# Design review: a minibinder against a bacterial DUF4160 protein

An arginine on one strand of the target, a bacterial DUF4160 domain-containing protein, met the starting binder in several ways: through its charge, through packing and through a backbone hydrogen bond. The binder was a helical design of 79 residues. All structures and binding effects described here came from calculation rather than experiment.

Target sequence: MPTFLQVGPYSFIFFSSDQREPAHIHVKRDRKLAKYWLDPITLEKNRGFKEHELNQIAKLITEHQPAILSAWHDYFDP

Starting binder: SLSFREQAALLVEAAGGRVSSSTLAEIGEIAKIFADLEELEAEEEDPSEQDRKNLEDMKAEGLREIRFLIAESIAAQNQ

The two are predicted to dock like this:
């Protein structure tokens, strides 16, 4: 399921082919992608985002974390 | 030398038509994400080693996701 949530210019996308990984989410904007762990919120990988954009994304994930975690569990917890 | 879109297409072709249309749409969206990243990489003048490794790792994750989606689609048809 490529796009889960759109917040402003950012698309939040679930990639999980391995349920053994901790909860995580990808964030796309234009031709940029980052991966964040959700518990705790930690940047794992970044491709293309500047530091100020990463700070903005972390704040958005924090603000939406209950909804993001709920959706993660709904998607992978049938 | 193969692009992400080409690699994704090969995985779908190997599945021999056993992949649902909704799964193909998800694969297409994943392929677009990484095609955009490959386009950005081609435009970079001075990529760091970490940036190069991050893209390769992310593409591997994307291909793993595509293989997972294909396997799930096939399993659903075999019930």

That arginine, R47, belonged to a basic surface with target K28, R31, K32, K35 and K45, alongside the hydrophobic F15 and L33. The binder's second helix covered target K28, R31 and L33, while its third ran from R47 to the loop carrying S16 and S17. Each trial mutated the reference, meaning the best design so far, which was initially the starting binder.

## Trial 1: N54D

N54D, in the third helix, left predicted binding about the same. Aspartate kept the contact with target K45 and the hydrogen bond to the N46 backbone, and also reached R47. Elsewhere, binder D51 gained a salt bridge to target R47 while binder E39 lost its bridge to R31, possibly an even trade.

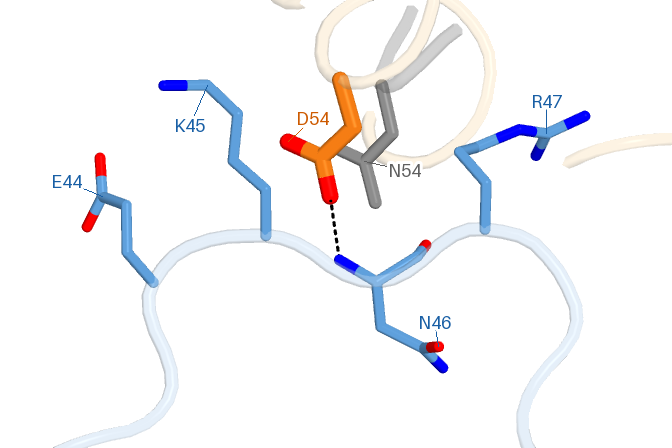
Binder N54D, with the old side chain in gray, the new one in orange and target E44, K45, N46 and R47 in blue. Dashes in these pictures mark polar contacts in a single prediction; the discussion ignores those that don't recur across predictions.

## Trial 2: D46E

Predicted affinity held steady with D46E. Neither acid made lasting contact with the target from this binder loop, so the extra length presumably had nothing to reach.

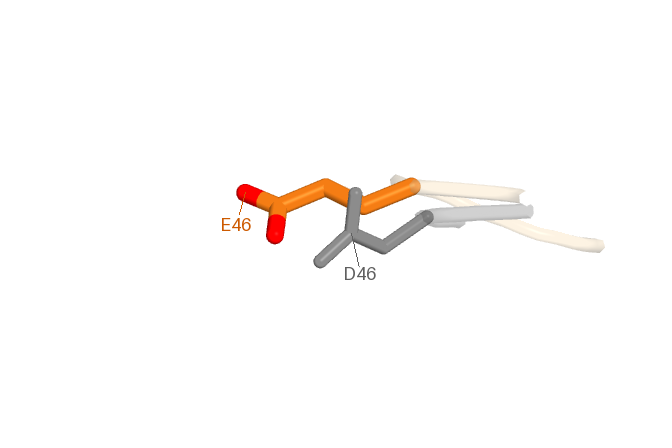
Binder D46E, with no target residue near enough to be drawn.

## Trial 3: S73D

S73D made no appreciable difference to the modelled interaction. It added negative charge to the third helix, but at a position where neither serine nor aspartate consistently met the target.

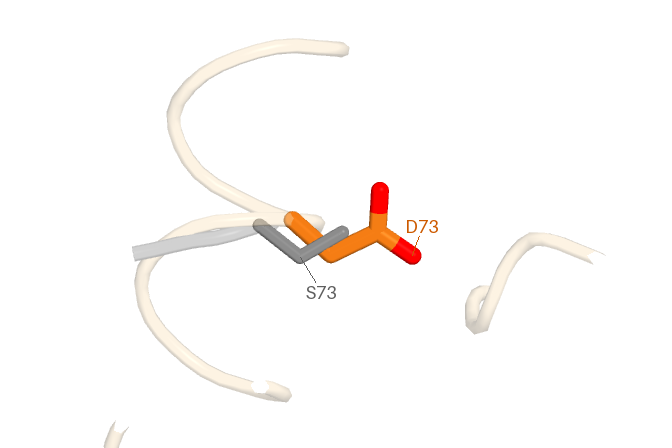
Binder S73D, with the target too distant to appear.

## Trial 4: F68T

With F68T, predicted binding was essentially unchanged. The phenylalanine, on the third helix, had rested against target S17, whereas threonine only grazed S16 and S17. A large ring on this polar loop apparently contributed little.

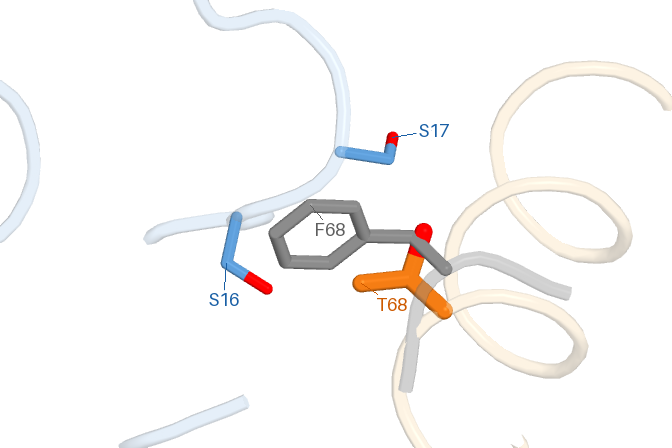
Binder F68T beside target S16 and S17.

## Trial 5: R64Y

R64Y was predicted neither to improve nor to impair binding. Tyrosine preserved this third-helix position's packing against target S17 but lost arginine's hydrogen bond to it. The salt bridge from binder E39 to target R31 also disappeared, suggesting that both links were dispensable.

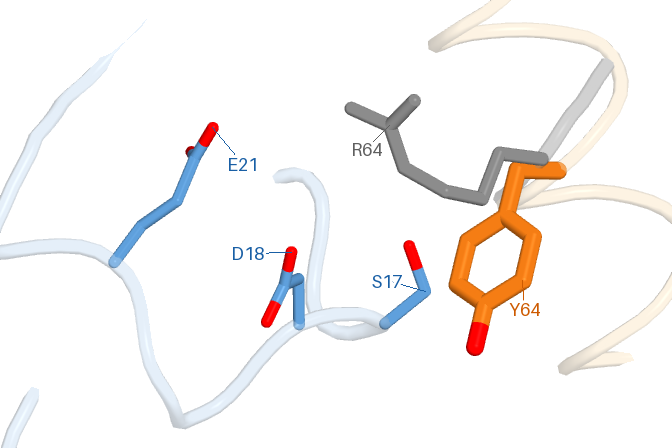
Binder R64Y with target S17, D18 and E21.

## Trial 6: E65F

The modelled interaction stayed level after E65F, also in the third helix. Glutamate had lain against target F15, S16 and S17 and hydrogen-bonded to the serines' backbone. Phenylalanine kept only the packing with F15 and S16, where its greater hydrophobicity may have offset the lost bonds.

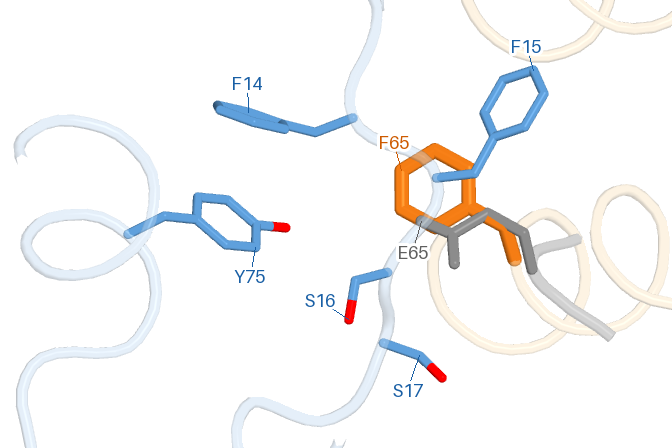
Binder E65F with target F14, F15, S16, S17 and Y75.

## Trial 7: E61S

E61S had little effect on predicted affinity. The third-helix glutamate had formed a hydrogen bond with target H26 and a salt bridge with K35, but sat near the like charge of E21. Serine touched target F15 instead, and binder D57 gained a salt bridge to target K45. That bridge and the relief of repulsion may have balanced the losses.

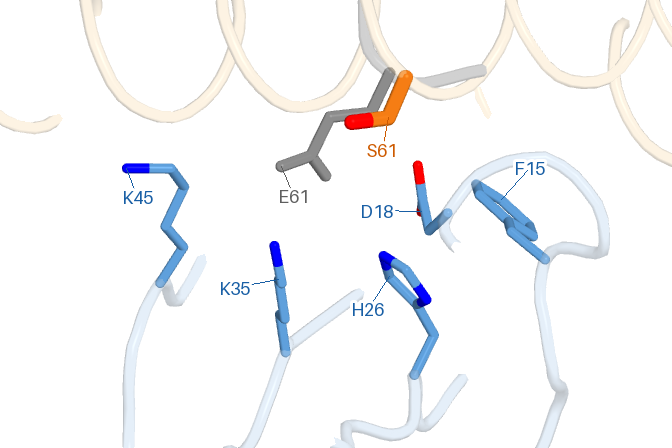
Binder E61S among target F15, D18, H26, K35 and K45.

## Trial 8: L37M

In the second helix, L37M left predicted binding where it was. Methionine retained leucine's contacts with target L33 and R47 and gave up K32. Either hydrophobic side chain seemed adequate, and the starting binder remained the reference.

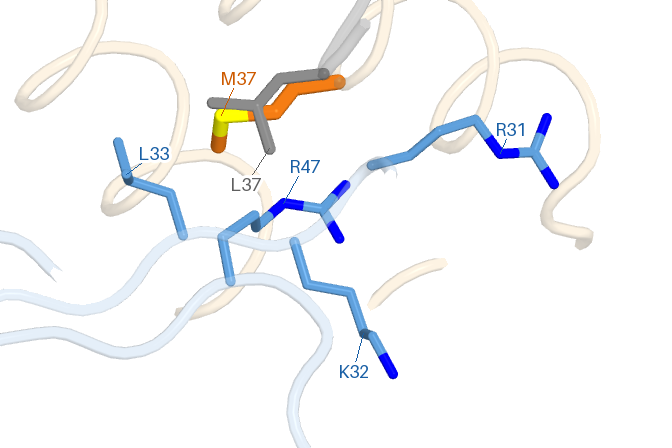
Binder L37M near target R31, K32, L33 and R47.

## Trial 9: E41R

Predicted affinity fell with E41R, and the mutation was dropped. Both side chains only brushed target R47 from the second helix, yet binder L37 and D51 lost their packing against R47, and binder M58 lost target N46. A positive charge placed near the target's arginine plausibly repelled it and disturbed the surrounding fit.

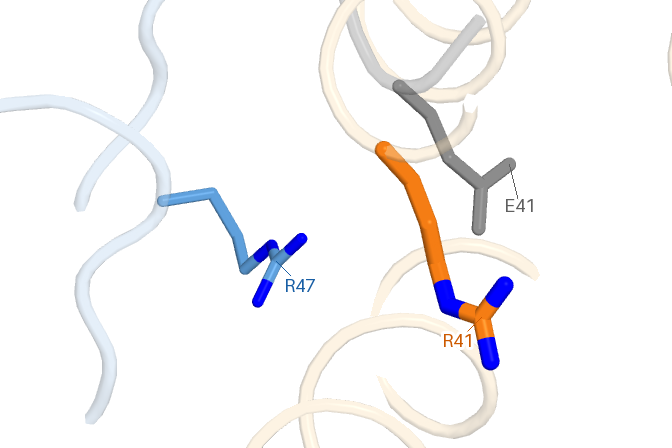
Binder E41R and target R47.

## Trial 10: I33G

I33G made the modelled interaction far weaker and was discarded. Isoleucine had nestled against target K28 and L33 from the second helix. The glycine variant could not be placed reliably on the target, so its contacts were unknown. Lost hydrophobic packing, a less stable helix or both could have been responsible.

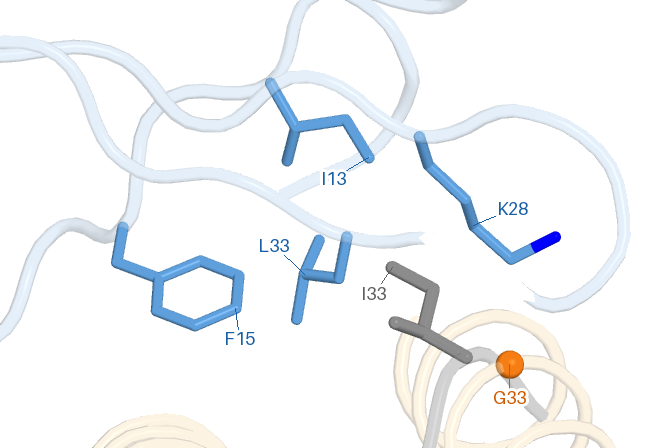
Binder I33G with target I13, F15, K28 and L33.

## Trial 11: M58F

M58F was predicted to improve binding, and this design became the reference. From the third helix, methionine had contacted target L33, A34, K45 and N46. Phenylalanine kept these and added H26, K35 and R47, while binder E61 no longer sat close to the like-charged target E21. The broad, rigid ring probably filled the space over the target's strands better, since even lysine and arginine offer nonpolar stems for packing.

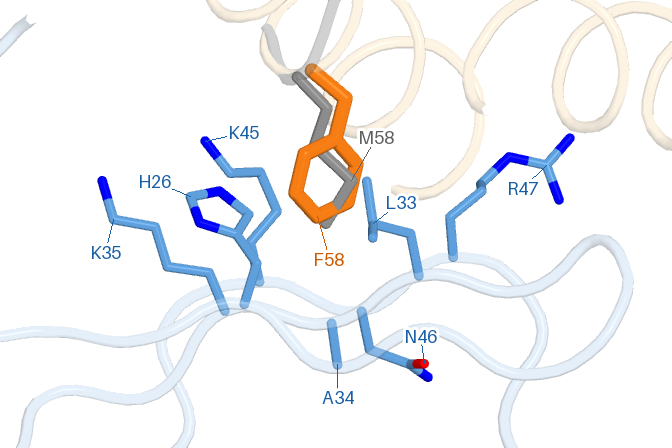
Binder M58F among target H26, L33, A34, K35, K45, N46 and R47.

## Trial 12: N54D

On the M58F reference, N54D again produced no clear change in predicted affinity and was not retained. As before, aspartate added target R47 to the K45 contact and the N46 backbone hydrogen bond. A complementary charge was apparently not enough at this position.

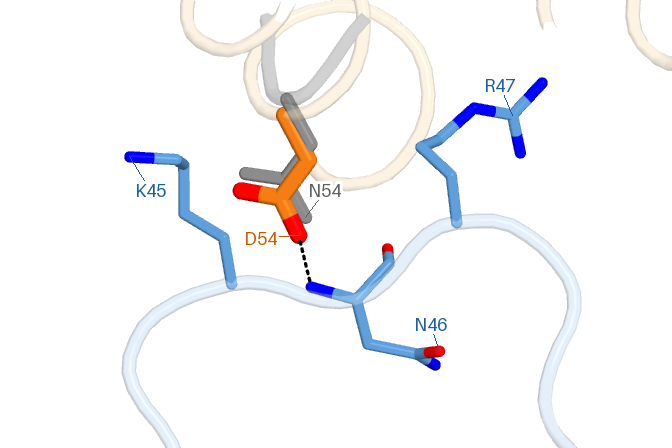
Binder N54D beside target K45, N46 and R47.

## Trial 13: L55G

Predicted binding was stronger with L55G, which joined M58F in the reference. The third-helix leucine had leaned on target R47, which glycine scarcely reached. Binder E41 now formed a salt bridge with R47 and binder L40 met target K32, although binder L37 lost target K32 and L33. Glycine usually costs helix stability, but removing bulk here may have let R47 settle against E41.

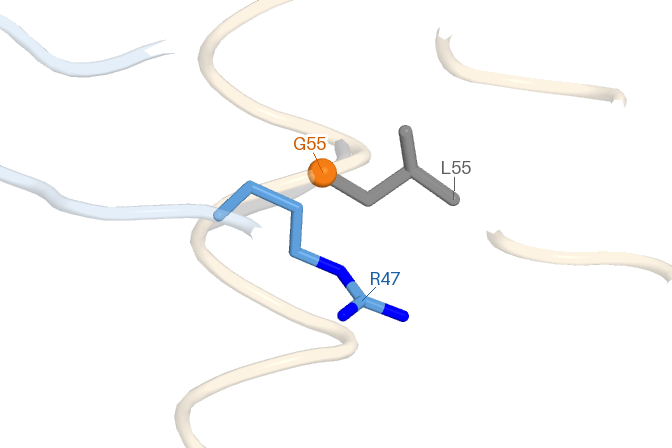
Binder L55G and target R47.

## Trial 14: E43R

The charge reversal E43R, in the second helix, left the modelled interaction much the same and was not kept. A salt bridge with target R31 gave way to neighboring positive charges, while binder E39 gained contact with R31 and binder E61 with target F15. The original bridge may have been worth little, as is common for exposed ion pairs.

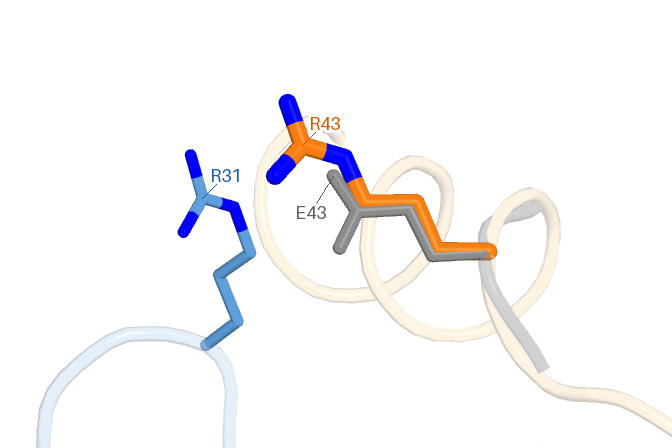
Binder E43R and target R31.

## Trial 15: D51W

With D51W, predicted affinity fell sharply, so the reference stood. Tryptophan kept this third-helix position's packing and backbone hydrogen bond with target R47, but binder E44 lost its salt bridge to that arginine. New contacts from binder L37, E39 and E41 to target L33, R31 and R47, respectively, did not compensate. Trading an acid for a bulky ring may have spoiled the acidic surroundings of R47, though the contacts alone did not explain so large a drop.

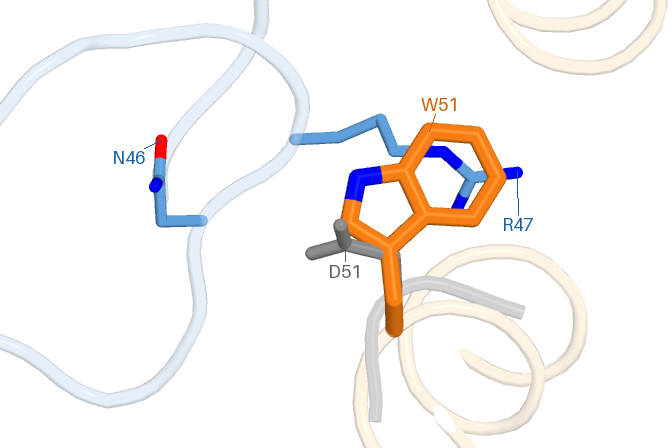
Binder D51W beside target N46 and R47.

## Trial 16: D36Y

D36Y gave comparable predicted binding and was not carried forward. The second-helix aspartate had touched target K28 and R31, forming a salt bridge with K28. Tyrosine kept only the R31 contact, so that bridge appeared nonessential.

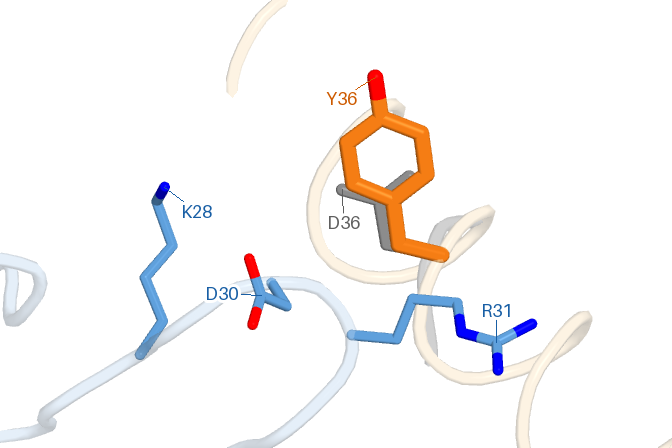
Binder D36Y with target K28, D30 and R31.

## Trial 17: F68I

Predicted affinity hardly moved with F68I, and the reference was unchanged. Phenylalanine had lain against target S16 and S17, whereas isoleucine merely skimmed them and D18. Binder E65 also lost a hydrogen bond to S17. As with threonine, the ring seemed expendable.

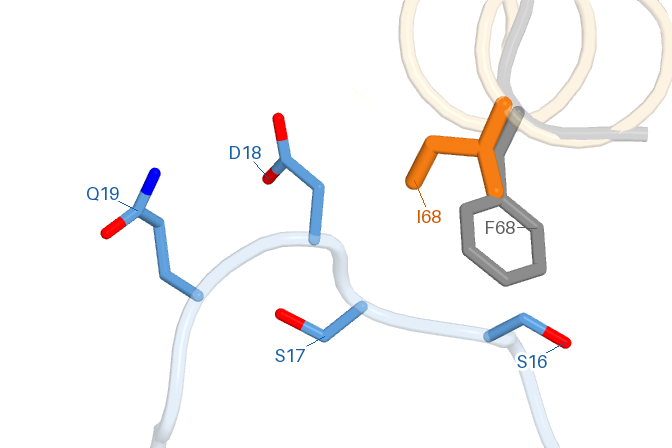
Binder F68I near target S16, S17, D18 and Q19.

## The design with M58F and L55G

The best design overall carried M58F and L55G. Its predicted binding was far stronger than that of the starting binder, and its interface was modelled with confidence.

Final binder: SLSFREQAALLVEAAGGRVSSSTLAEIGEIAKIFADLEELEAEEEDPSEQDRKNGEDFKAEGLREIRFLIAESIAAQNQ

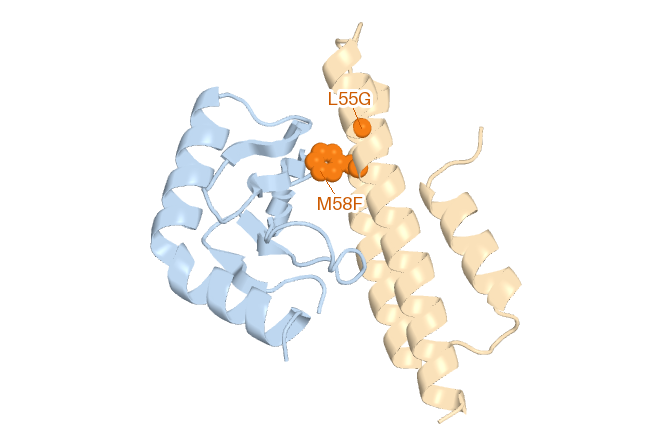
The whole final complex, with the target in pale blue, the binder in pale orange and the mutated positions, L55G and M58F, as orange spheres.

The predictions favored hydrophobic anchors around target L33: an aromatic ring at binder position 58 and a substantial side chain at binder position 33, where isoleucine was compared only with glycine. Binder F34 also lay against target F15 and L33 but was never varied.

Around target R47, they favored acids and room, with binder E41, E44 and D51 in place and glycine at position 55. The role of E44 was inferred from contacts alone. The changes to avoid, on these predictions, were a positive charge at binder position 41, a bulky aromatic at 51 and loss of the side chain at 33.

Binder positions 64, 65 and 68, facing the target's serine loop, tolerated each single mutation tried, as did 36, 37, 43, 54 and 61. Salt bridges to target K28, R31 and K35 could be given up individually, so predicted affinity seemed to rest chiefly on the hydrophobic anchors and an uncrowded, acidic setting for R47.